How does a binder grip a surface where charged side chains sit right beside greasy ones? This site on a BlaI/MecI/CopY family transcriptional regulator mixes both across its helices and loops, so covering a hydrophobic patch risks taking water away from a neighboring charge.

Target sequence: MADHRRPRRRGQGELEVQVLSALREAEGPATAGWVQERLGGDLAYTTVITILTRLLAKGVVTRERAGRSFAWTPVSDQAGLAAHKMRRLLDGESDREAVLASFVTSLAPDDERLLRELLEQAKDEGDD

Starting nanobody: EVQLVESGGGLVQPGRSLTLSCAASGSGFRRARMGWYRQAPGKQRELVAAIVLRVTSYADSVKGRFTISRDNAKNSIYLQMNSLRPEDTALYYCARAEEGGFVWDYWGQGTQVTVSS

Structure prediction before any mutation:
Amino acid sequence: MADHRRPRRRGQGELEVQVLSALREAEGPATAGWVQERLGGDLAYTTVITILTRLLAKGVVTRERAGRSFAWTPVSDQAGLAAHKMRRLLDGESDREAVLASFVTSLAPDDERLLRELLEQAKDEGDD
Amino acid sequence: EVQLVESGGGLVQPGRSLTLSCAASGSGFRRARMGWYRQAPGKQRELVAAIVLRVTSYADSVKGRFTISRDNAKNSIYLQMNSLRPEDTALYYCARAEEGGFVWDYWGQGTQVTVSS
Repeated sequence: MADHRRPRRRGQGELEVQVLSALREAEGPATAGWVQERLGGDLAYTTVITILTRLLAKGVVTRERAGRSFAWTPVSDQAGLAAHKMRRLLDGESDREAVLASFVTSLAPDDERLLRELLEQAKDEGDD
Repeated sequence: EVQLVESGGGLVQPGRSLTLSCAASGSGFRRARMGWYRQAPGKQRELVAAIVLRVTSYADSVKGRFTISRDNAKNSIYLQMNSLRPEDTALYYCARAEEGGFVWDYWGQGTQVTVSS
């Protein structure tokens, strides 16, 4: 379906992105109440539930019963989550260059070769 | 904005092959983490295969039978499905992660694969 739809769709996409972003910050199962609080309470609880239910129907989140409520998790993969955690560690450091230097010098030879190959692949895919 | 359109699904007999295609629009395809998911009725959506740059990964249930690939010139990924089984019957979705993210933010509408004699 065409995504050039009128303003009505614009607000919906932003809310779904906001809810998914909140779930990413939890980095694990979170309740709708937790999501509501993380978003500053701007959205009604029932609105958060509606958005989560829509995301569930689309298959982009999963849920499990947690006592009397549900705990929600975005669909993700292990490698992506691991890479995200690595970036957060780096971003939390004041001396980013020193951390990167130490990381690079600690690599096993096979991992060093792989990293070099992947960096070249990323450059080639970003070129003309 | 990112749009994903799958094609190539259909009804096939067990043991046969299919190739699924996913055409992506929007910028940033070359570095995008892309994947194929599937969902059978009454089951959770499950990862089938993923690709970032040239690195691929697969669910255990499809290793050796399915191959994911990408063509940056066509902004497309593919899923070659060989030796199809009835349990591969599902709606197959193309997915793309937001840059730098670990969540699959963009999904296609899905293409149905039915494996039946």

Every structure here is computed, and every verdict on binding comes from evaluating those modelled interfaces, with nothing measured. Each variant is compared with the template, the best design so far. Residues are numbered sequentially along each chain, not by an antibody scheme.

## Variant 1: G101Y

What does G101Y, an aromatic ring in place of a CDR3 glycine, do?

Prediction: It is tolerated, and the starting design remains the template. Like the glycine, tyrosine only grazes target R87. The pose shifts: binder V103 picks up target K58, while binder R45 loses target K58 and G59, and binder F102 loses target R24.

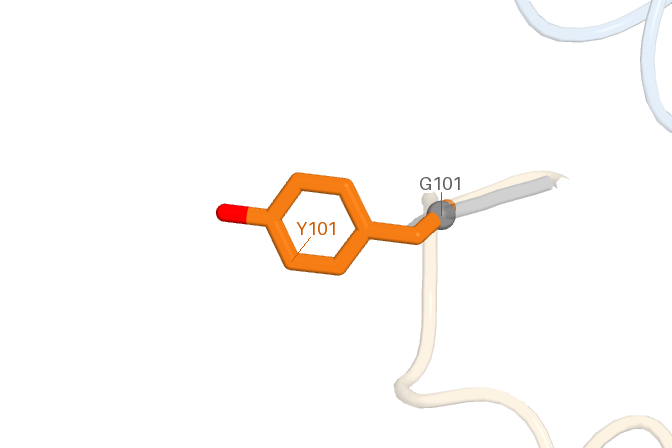
G101Y, with the old binder laid onto the new pose; close-ups show old side chains in gray, new ones in orange and target residues in blue, though none is near enough here. Dashes in these pictures mark polar contacts in a single prediction; the description keeps to bonds found in a majority of the models.

## Variant 2: R54N/D105S

How does R54N/D105S, removing charges from CDR2 and CDR3, fare?

Prediction: Modelled affinity holds steady. N54 keeps the backbone hydrogen bond to target Q121 and adds another through its side chain, while S105 gives up a salt bridge to target R24. The effects may cancel, or both may be small.

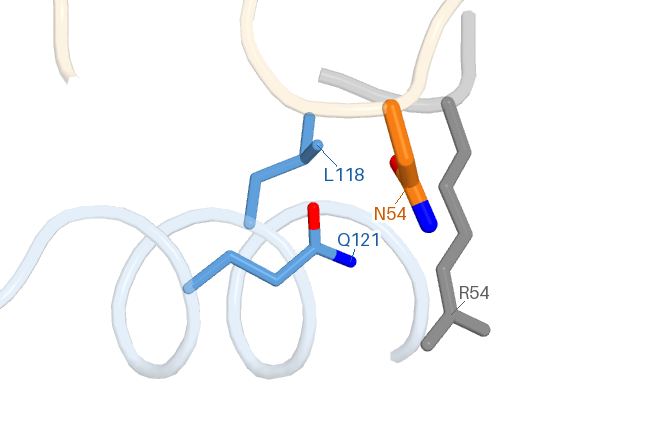
R54N beside target L118 and Q121.

## Variant 3: E98M/D105S

What if CDR3 sheds two acids through E98M/D105S?

Prediction: The pair is expected to make little difference. Methionine rests against target V17, where glutamate had no steady partner, and binder Y106 joins it. The salt bridge to target R24 goes again, and the added packing brings no net gain.

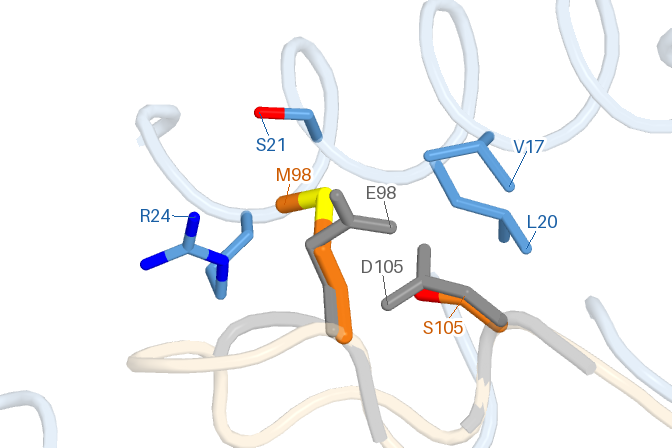
E98M/D105S with target V17, L20, S21 and R24.

## Variant 4: L53I

Does moving a side-chain branch in CDR2 with L53I matter?

Prediction: The variant matches the template in silico. Isoleucine covers target L118, Q121 and A122 as leucine does, so either shape seems to suit this helix. The pose shifts, exchanging some framework contacts.

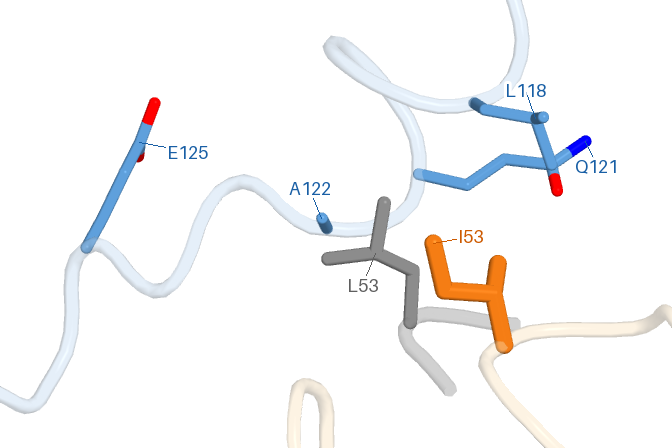
L53I among target L118, Q121, A122 and E125.

## Variant 5: R31G/L53N

What follows from R31G/L53N, in CDR1 and CDR2?

Prediction: Computed affinity falls. In the template, R31 hydrogen-bonds to the backbone of target A122, and L53 lies against the same helix. The variant has no reliable pose, but removing one side chain and making the other polar plausibly loosens this patch. Neither mutation can be blamed alone.

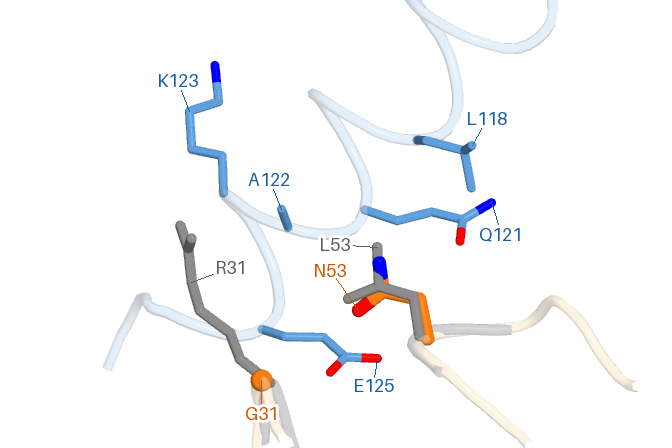
R31G/L53N laid onto the template's pose, near target L118, Q121 and A122.

## Variant 6: R30K

Is one positive charge as good as another in CDR1, with R30K?

Prediction: The swap is tolerated in the model. Arginine hydrogen-bonds to the backbone of target E125, whereas lysine merely brushes that region. That bond appears dispensable.

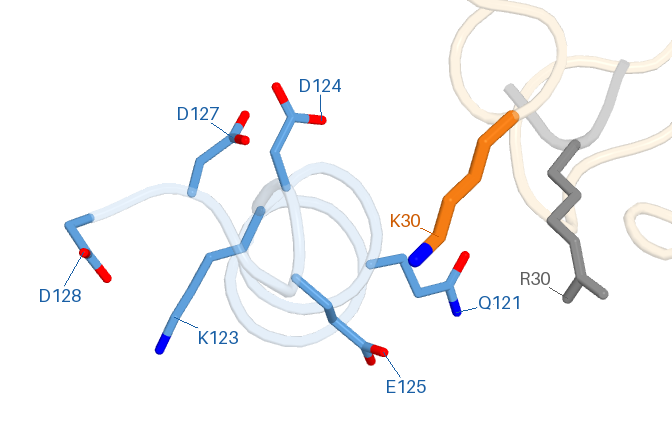
R30K near target Q121, K123 and E125.

## Variant 7: V55I

What does one more carbon in CDR2, from V55I, do?

Prediction: Binding is about equally likely, by the model. Isoleucine settles against target L118, which valine scarcely reaches. The hydrophobic match is sensible, but perhaps too small to matter.

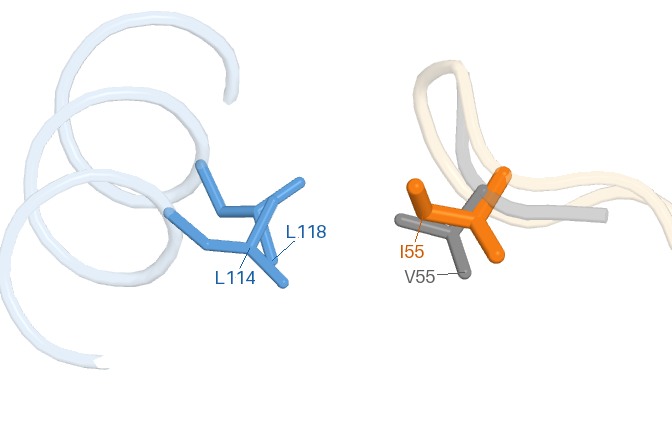
V55I with target L114 and L118.

## Variant 8: R30K/R31I

How does CDR1 respond when R30K/R31I replaces adjacent arginines?

Prediction: Expected affinity stays level. K30 forms a salt bridge with target D128, and I31 leans on target E125, replacing the arginines' hydrogen bonds to the target backbone. R31 thus seems replaceable, at least in this pairing.

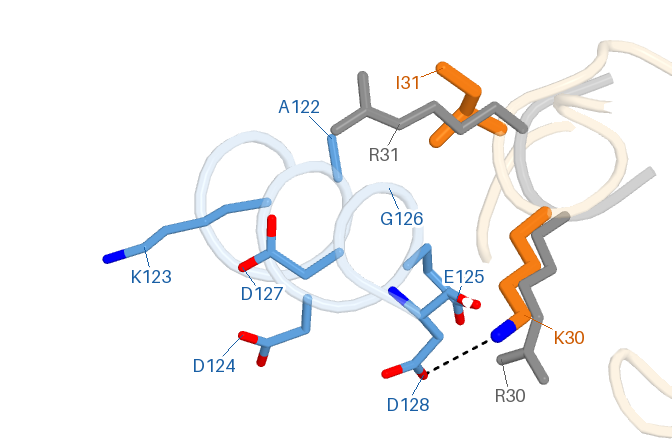
R30K/R31I alongside target A122, E125 and D128.

## Variant 9: R54G/D105A

What happens when R54G/D105A trims two charged side chains?

Prediction: The variant ties with the template in silico. G54 keeps only a glancing contact with target Q121, and A105 loses the salt bridge without finding a steady partner. New hydrogen bonds from binder R30 to the target backbone, and packing of binder L47 against target D77, may compensate.

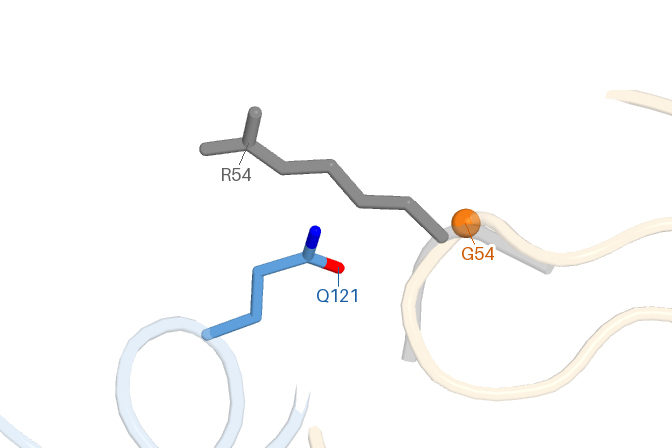
R54G next to target Q121.

## Variant 10: R33V/L53F

What comes of R33V/L53F, putting valine in CDR1 and phenylalanine in CDR2?

Prediction: The combination is expected to hurt. Valine cannot reproduce the salt bridge from R33 to target D77, and phenylalanine may crowd the helix around target L118. The model cannot place this variant with confidence, so either explanation is an inference.

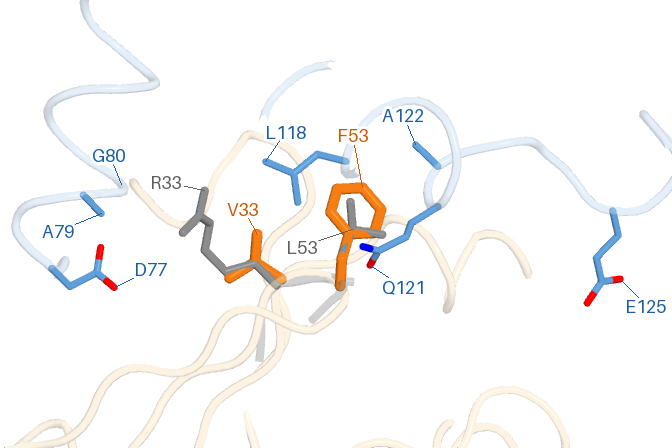
R33V/L53F with target D77, L118, Q121 and A122.

## Variant 11: R33N/G101D

How about R33N/G101D, which shifts CDR1 and CDR3 toward negative charge?

Prediction: Modelled affinity falls steeply, leaving no trustworthy pose. Asparagine removes the countercharge for target D77, while aspartate replaces a flexible glycine near target R87. The lost salt bridge is a suspect shared with the previous variant, though neither isolates it.

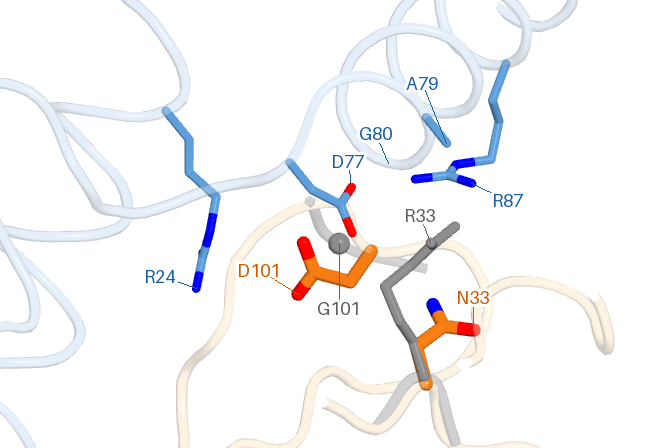
R33N/G101D laid onto the template's pose, with target R24, D77 and R87.

## Variant 12: R54G/V103A

What is the effect of shrinking CDR2 and CDR3 residues with R54G/V103A?

Prediction: Both are tolerated together in silico. G54 retains the hydrogen bond to target Q121, which needs only its backbone. A103 gives up valine's packing against target R24 and P74, apparently at little cost.

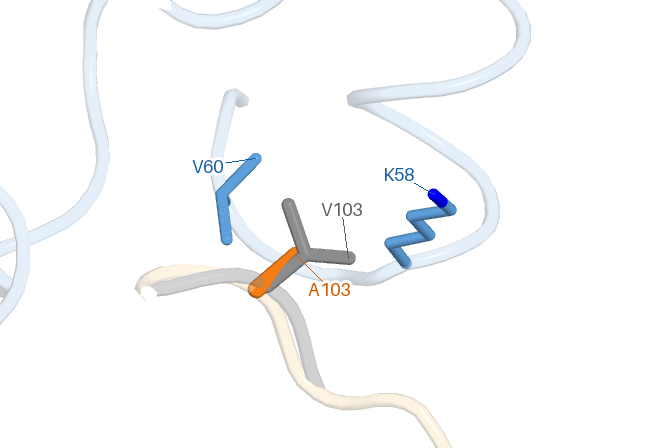
V103A, with the old binder laid onto the new pose, near target K58 and V60.

## Variant 13: R54T/G100Y

Where does R54T/G100Y, smaller in CDR2 and larger in CDR3, lead?

Prediction: Computed affinity rises, and both mutations enter the template. T54 hydrogen-bonds to target Q121 through its side chain, where arginine used its backbone. Y100 loses glycine's backbone hydrogen bond to target R87 and only skims it. These contacts do not readily explain the gain, since N54 also bonded to target Q121 without a net benefit, and neither mutation is tested alone.

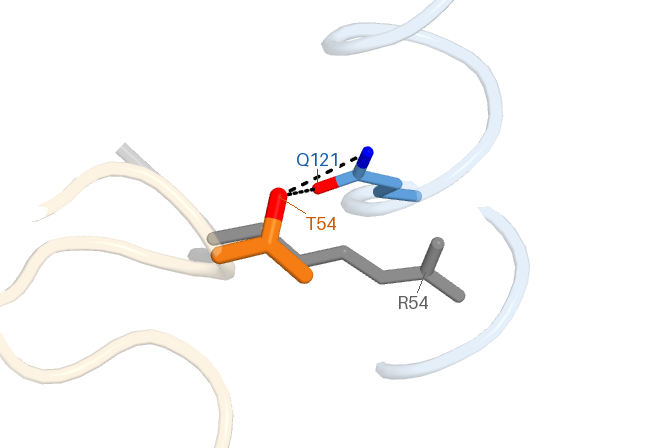
R54T beside target Q121.

## Variant 14: R30H/E98I

On this new template, what does R30H/E98I change?

Prediction: It is expected neither to help nor to hurt. In CDR1, position 30 trades a faint contact with target E125 for one with target A122. In CDR3, position 98 stays at the fringe of target R24. Neither seems to contribute much here.

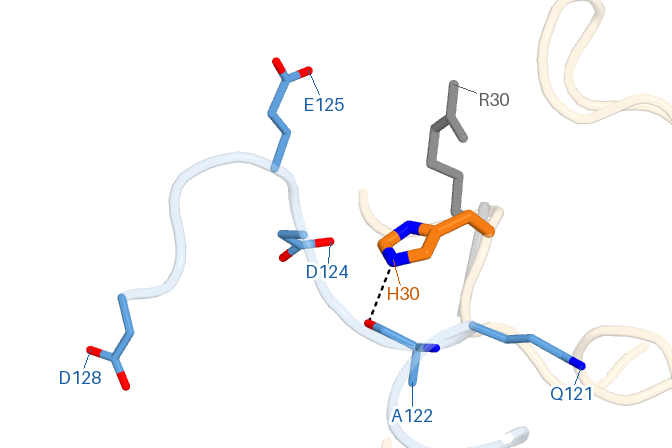
R30H near target Q121, A122 and E125.

## Variant 15: R33Q

What does R33Q, a long neutral side chain in CDR1, do alone?

Prediction: The variant is far less likely to bind, by the model, and has no dependable pose. Glutamine can donate hydrogen bonds but cannot form arginine's salt bridge with target D77. This single mutation isolates position 33 and suggests that the charge pair anchors the interface.

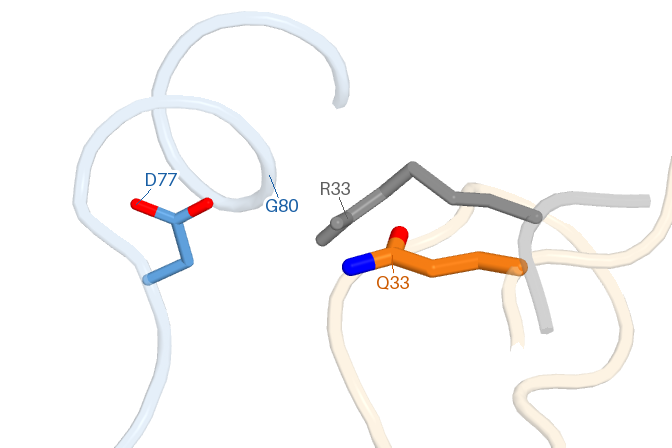
R33Q with target D77 and G80.

## Variant 16: A97E/D105A

What if A97E/D105A moves an acid along CDR3?

Prediction: It outperforms the template by a wide margin in silico and replaces it. A105 exchanges the salt bridge to target R24 for hydrophobic contact with target V17. The pose shifts: binder F102 gains a backbone hydrogen bond to target R24 and packing against target A83 and R87, while binder W104 lets go of target V75.

E97, replacing an alanine with no steady contact, sits near target D77, where like charges should repel. Yet D105A brought no gain alongside R54G. The reseated loop may explain the improvement, but neither mutation earns sole credit.

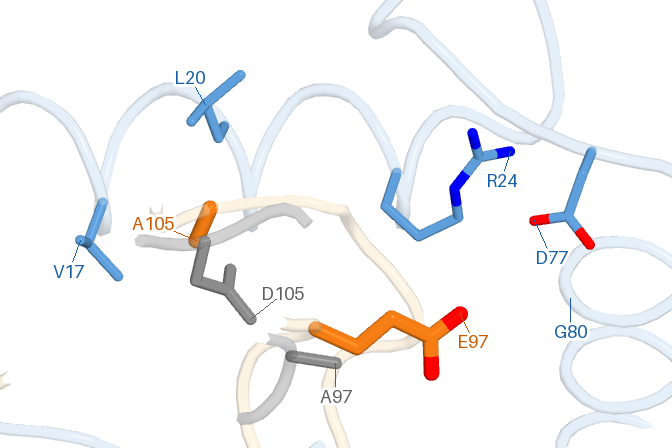
A97E/D105A with target V17, L20, R24 and D77.

## Variant 17: G101K

How does CDR3 take to a lysine, through G101K?

Prediction: The mutation is advantageous in the model and joins the template. Glycine hardly meets target R24, while lysine extends to lie against target S21. Its charge may also suit nearby target E25, although no salt bridge is seen. Size alone may not suffice, as tyrosine was neutral on the starting template.

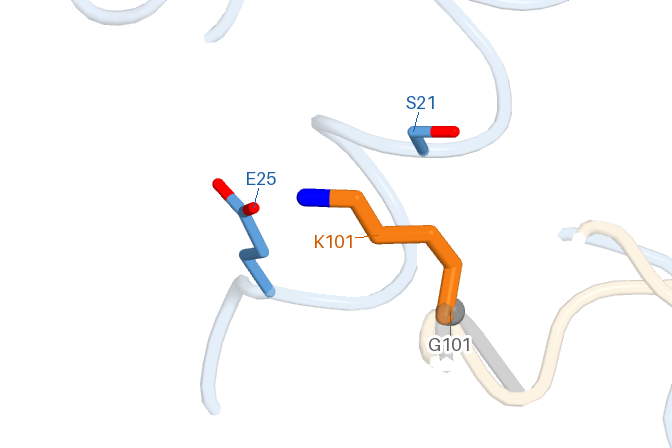
G101K beside target S21 and E25.

## Variant 18: R30Q/V103W

What results from R30Q/V103W, an amide in CDR1 and a large ring in CDR3?

Prediction: Expected affinity drops sharply. Q30 rests on target E125, losing arginine's hydrogen bonds to the backbone of target Q121 and D124. W103 keeps target P74 but loses target L20 and R24, and binder E98, A105 and Y106 all leave target V17. Since position 30 accepted earlier changes, tryptophan prying CDR3 away is the likelier cause, though unproven.

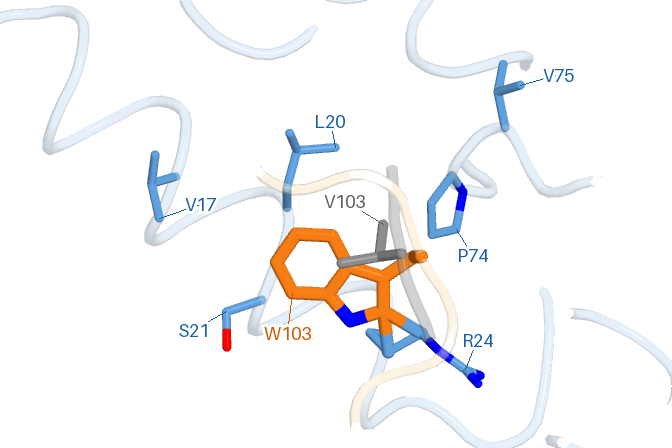
V103W among target V17, L20, R24 and P74.

## The resulting design

The best design is variant 17, carrying R54T/A97E/G100Y/G101K/D105A. It far outperforms the start in silico, with a confidently predicted interface.

Final sequence: EVQLVESGGGLVQPGRSLTLSCAASGSGFRRARMGWYRQAPGKQRELVAAIVLTVTSYADSVKGRFTISRDNAKNSIYLQMNSLRPEDTALYYCAREEEYKFVWAYWGQGTQVTVSS

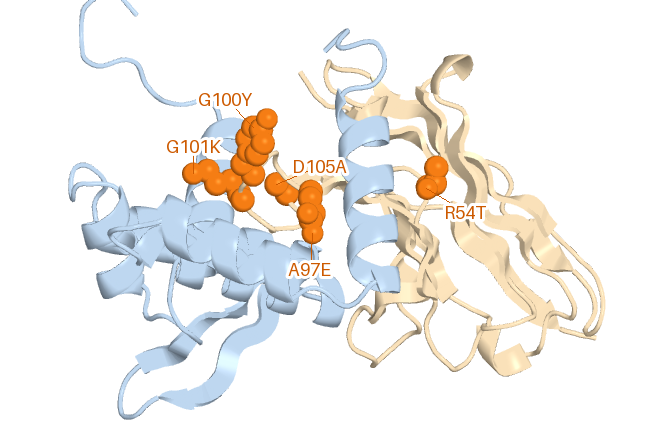
The final complex, with the target pale blue, the binder pale orange and the mutated side chains as orange spheres.

## What this target wants

Most clearly, the predictions favor arginine at binder position 33, facing target D77. They also favor leucine or isoleucine at 53 against target L118 and A122, with threonine at 54 a suitable partner for target Q121. Framework residues Y37, R45 and W107 cover target G59, V60 and V75.

In the favored CDR3 pose, aromatic F102 spans target R24, A83, H84 and R87, and W104 bonds to target D77. Lysine suits binder position 101, a compact side chain suits 103, and alanine at 105 joins E98 and Y106 around target V17. Binder E97 and Y100 are supported only alongside their partner mutations.

The predictions argue against neutralizing binder R33 and, less certainly because they come from paired mutations, against asparagine or phenylalanine at 53 and tryptophan at 103. Salt bridges deserve individual judgment: the one to target R24 can go, while every variant lacking the one to target D77 is predicted to bind less well.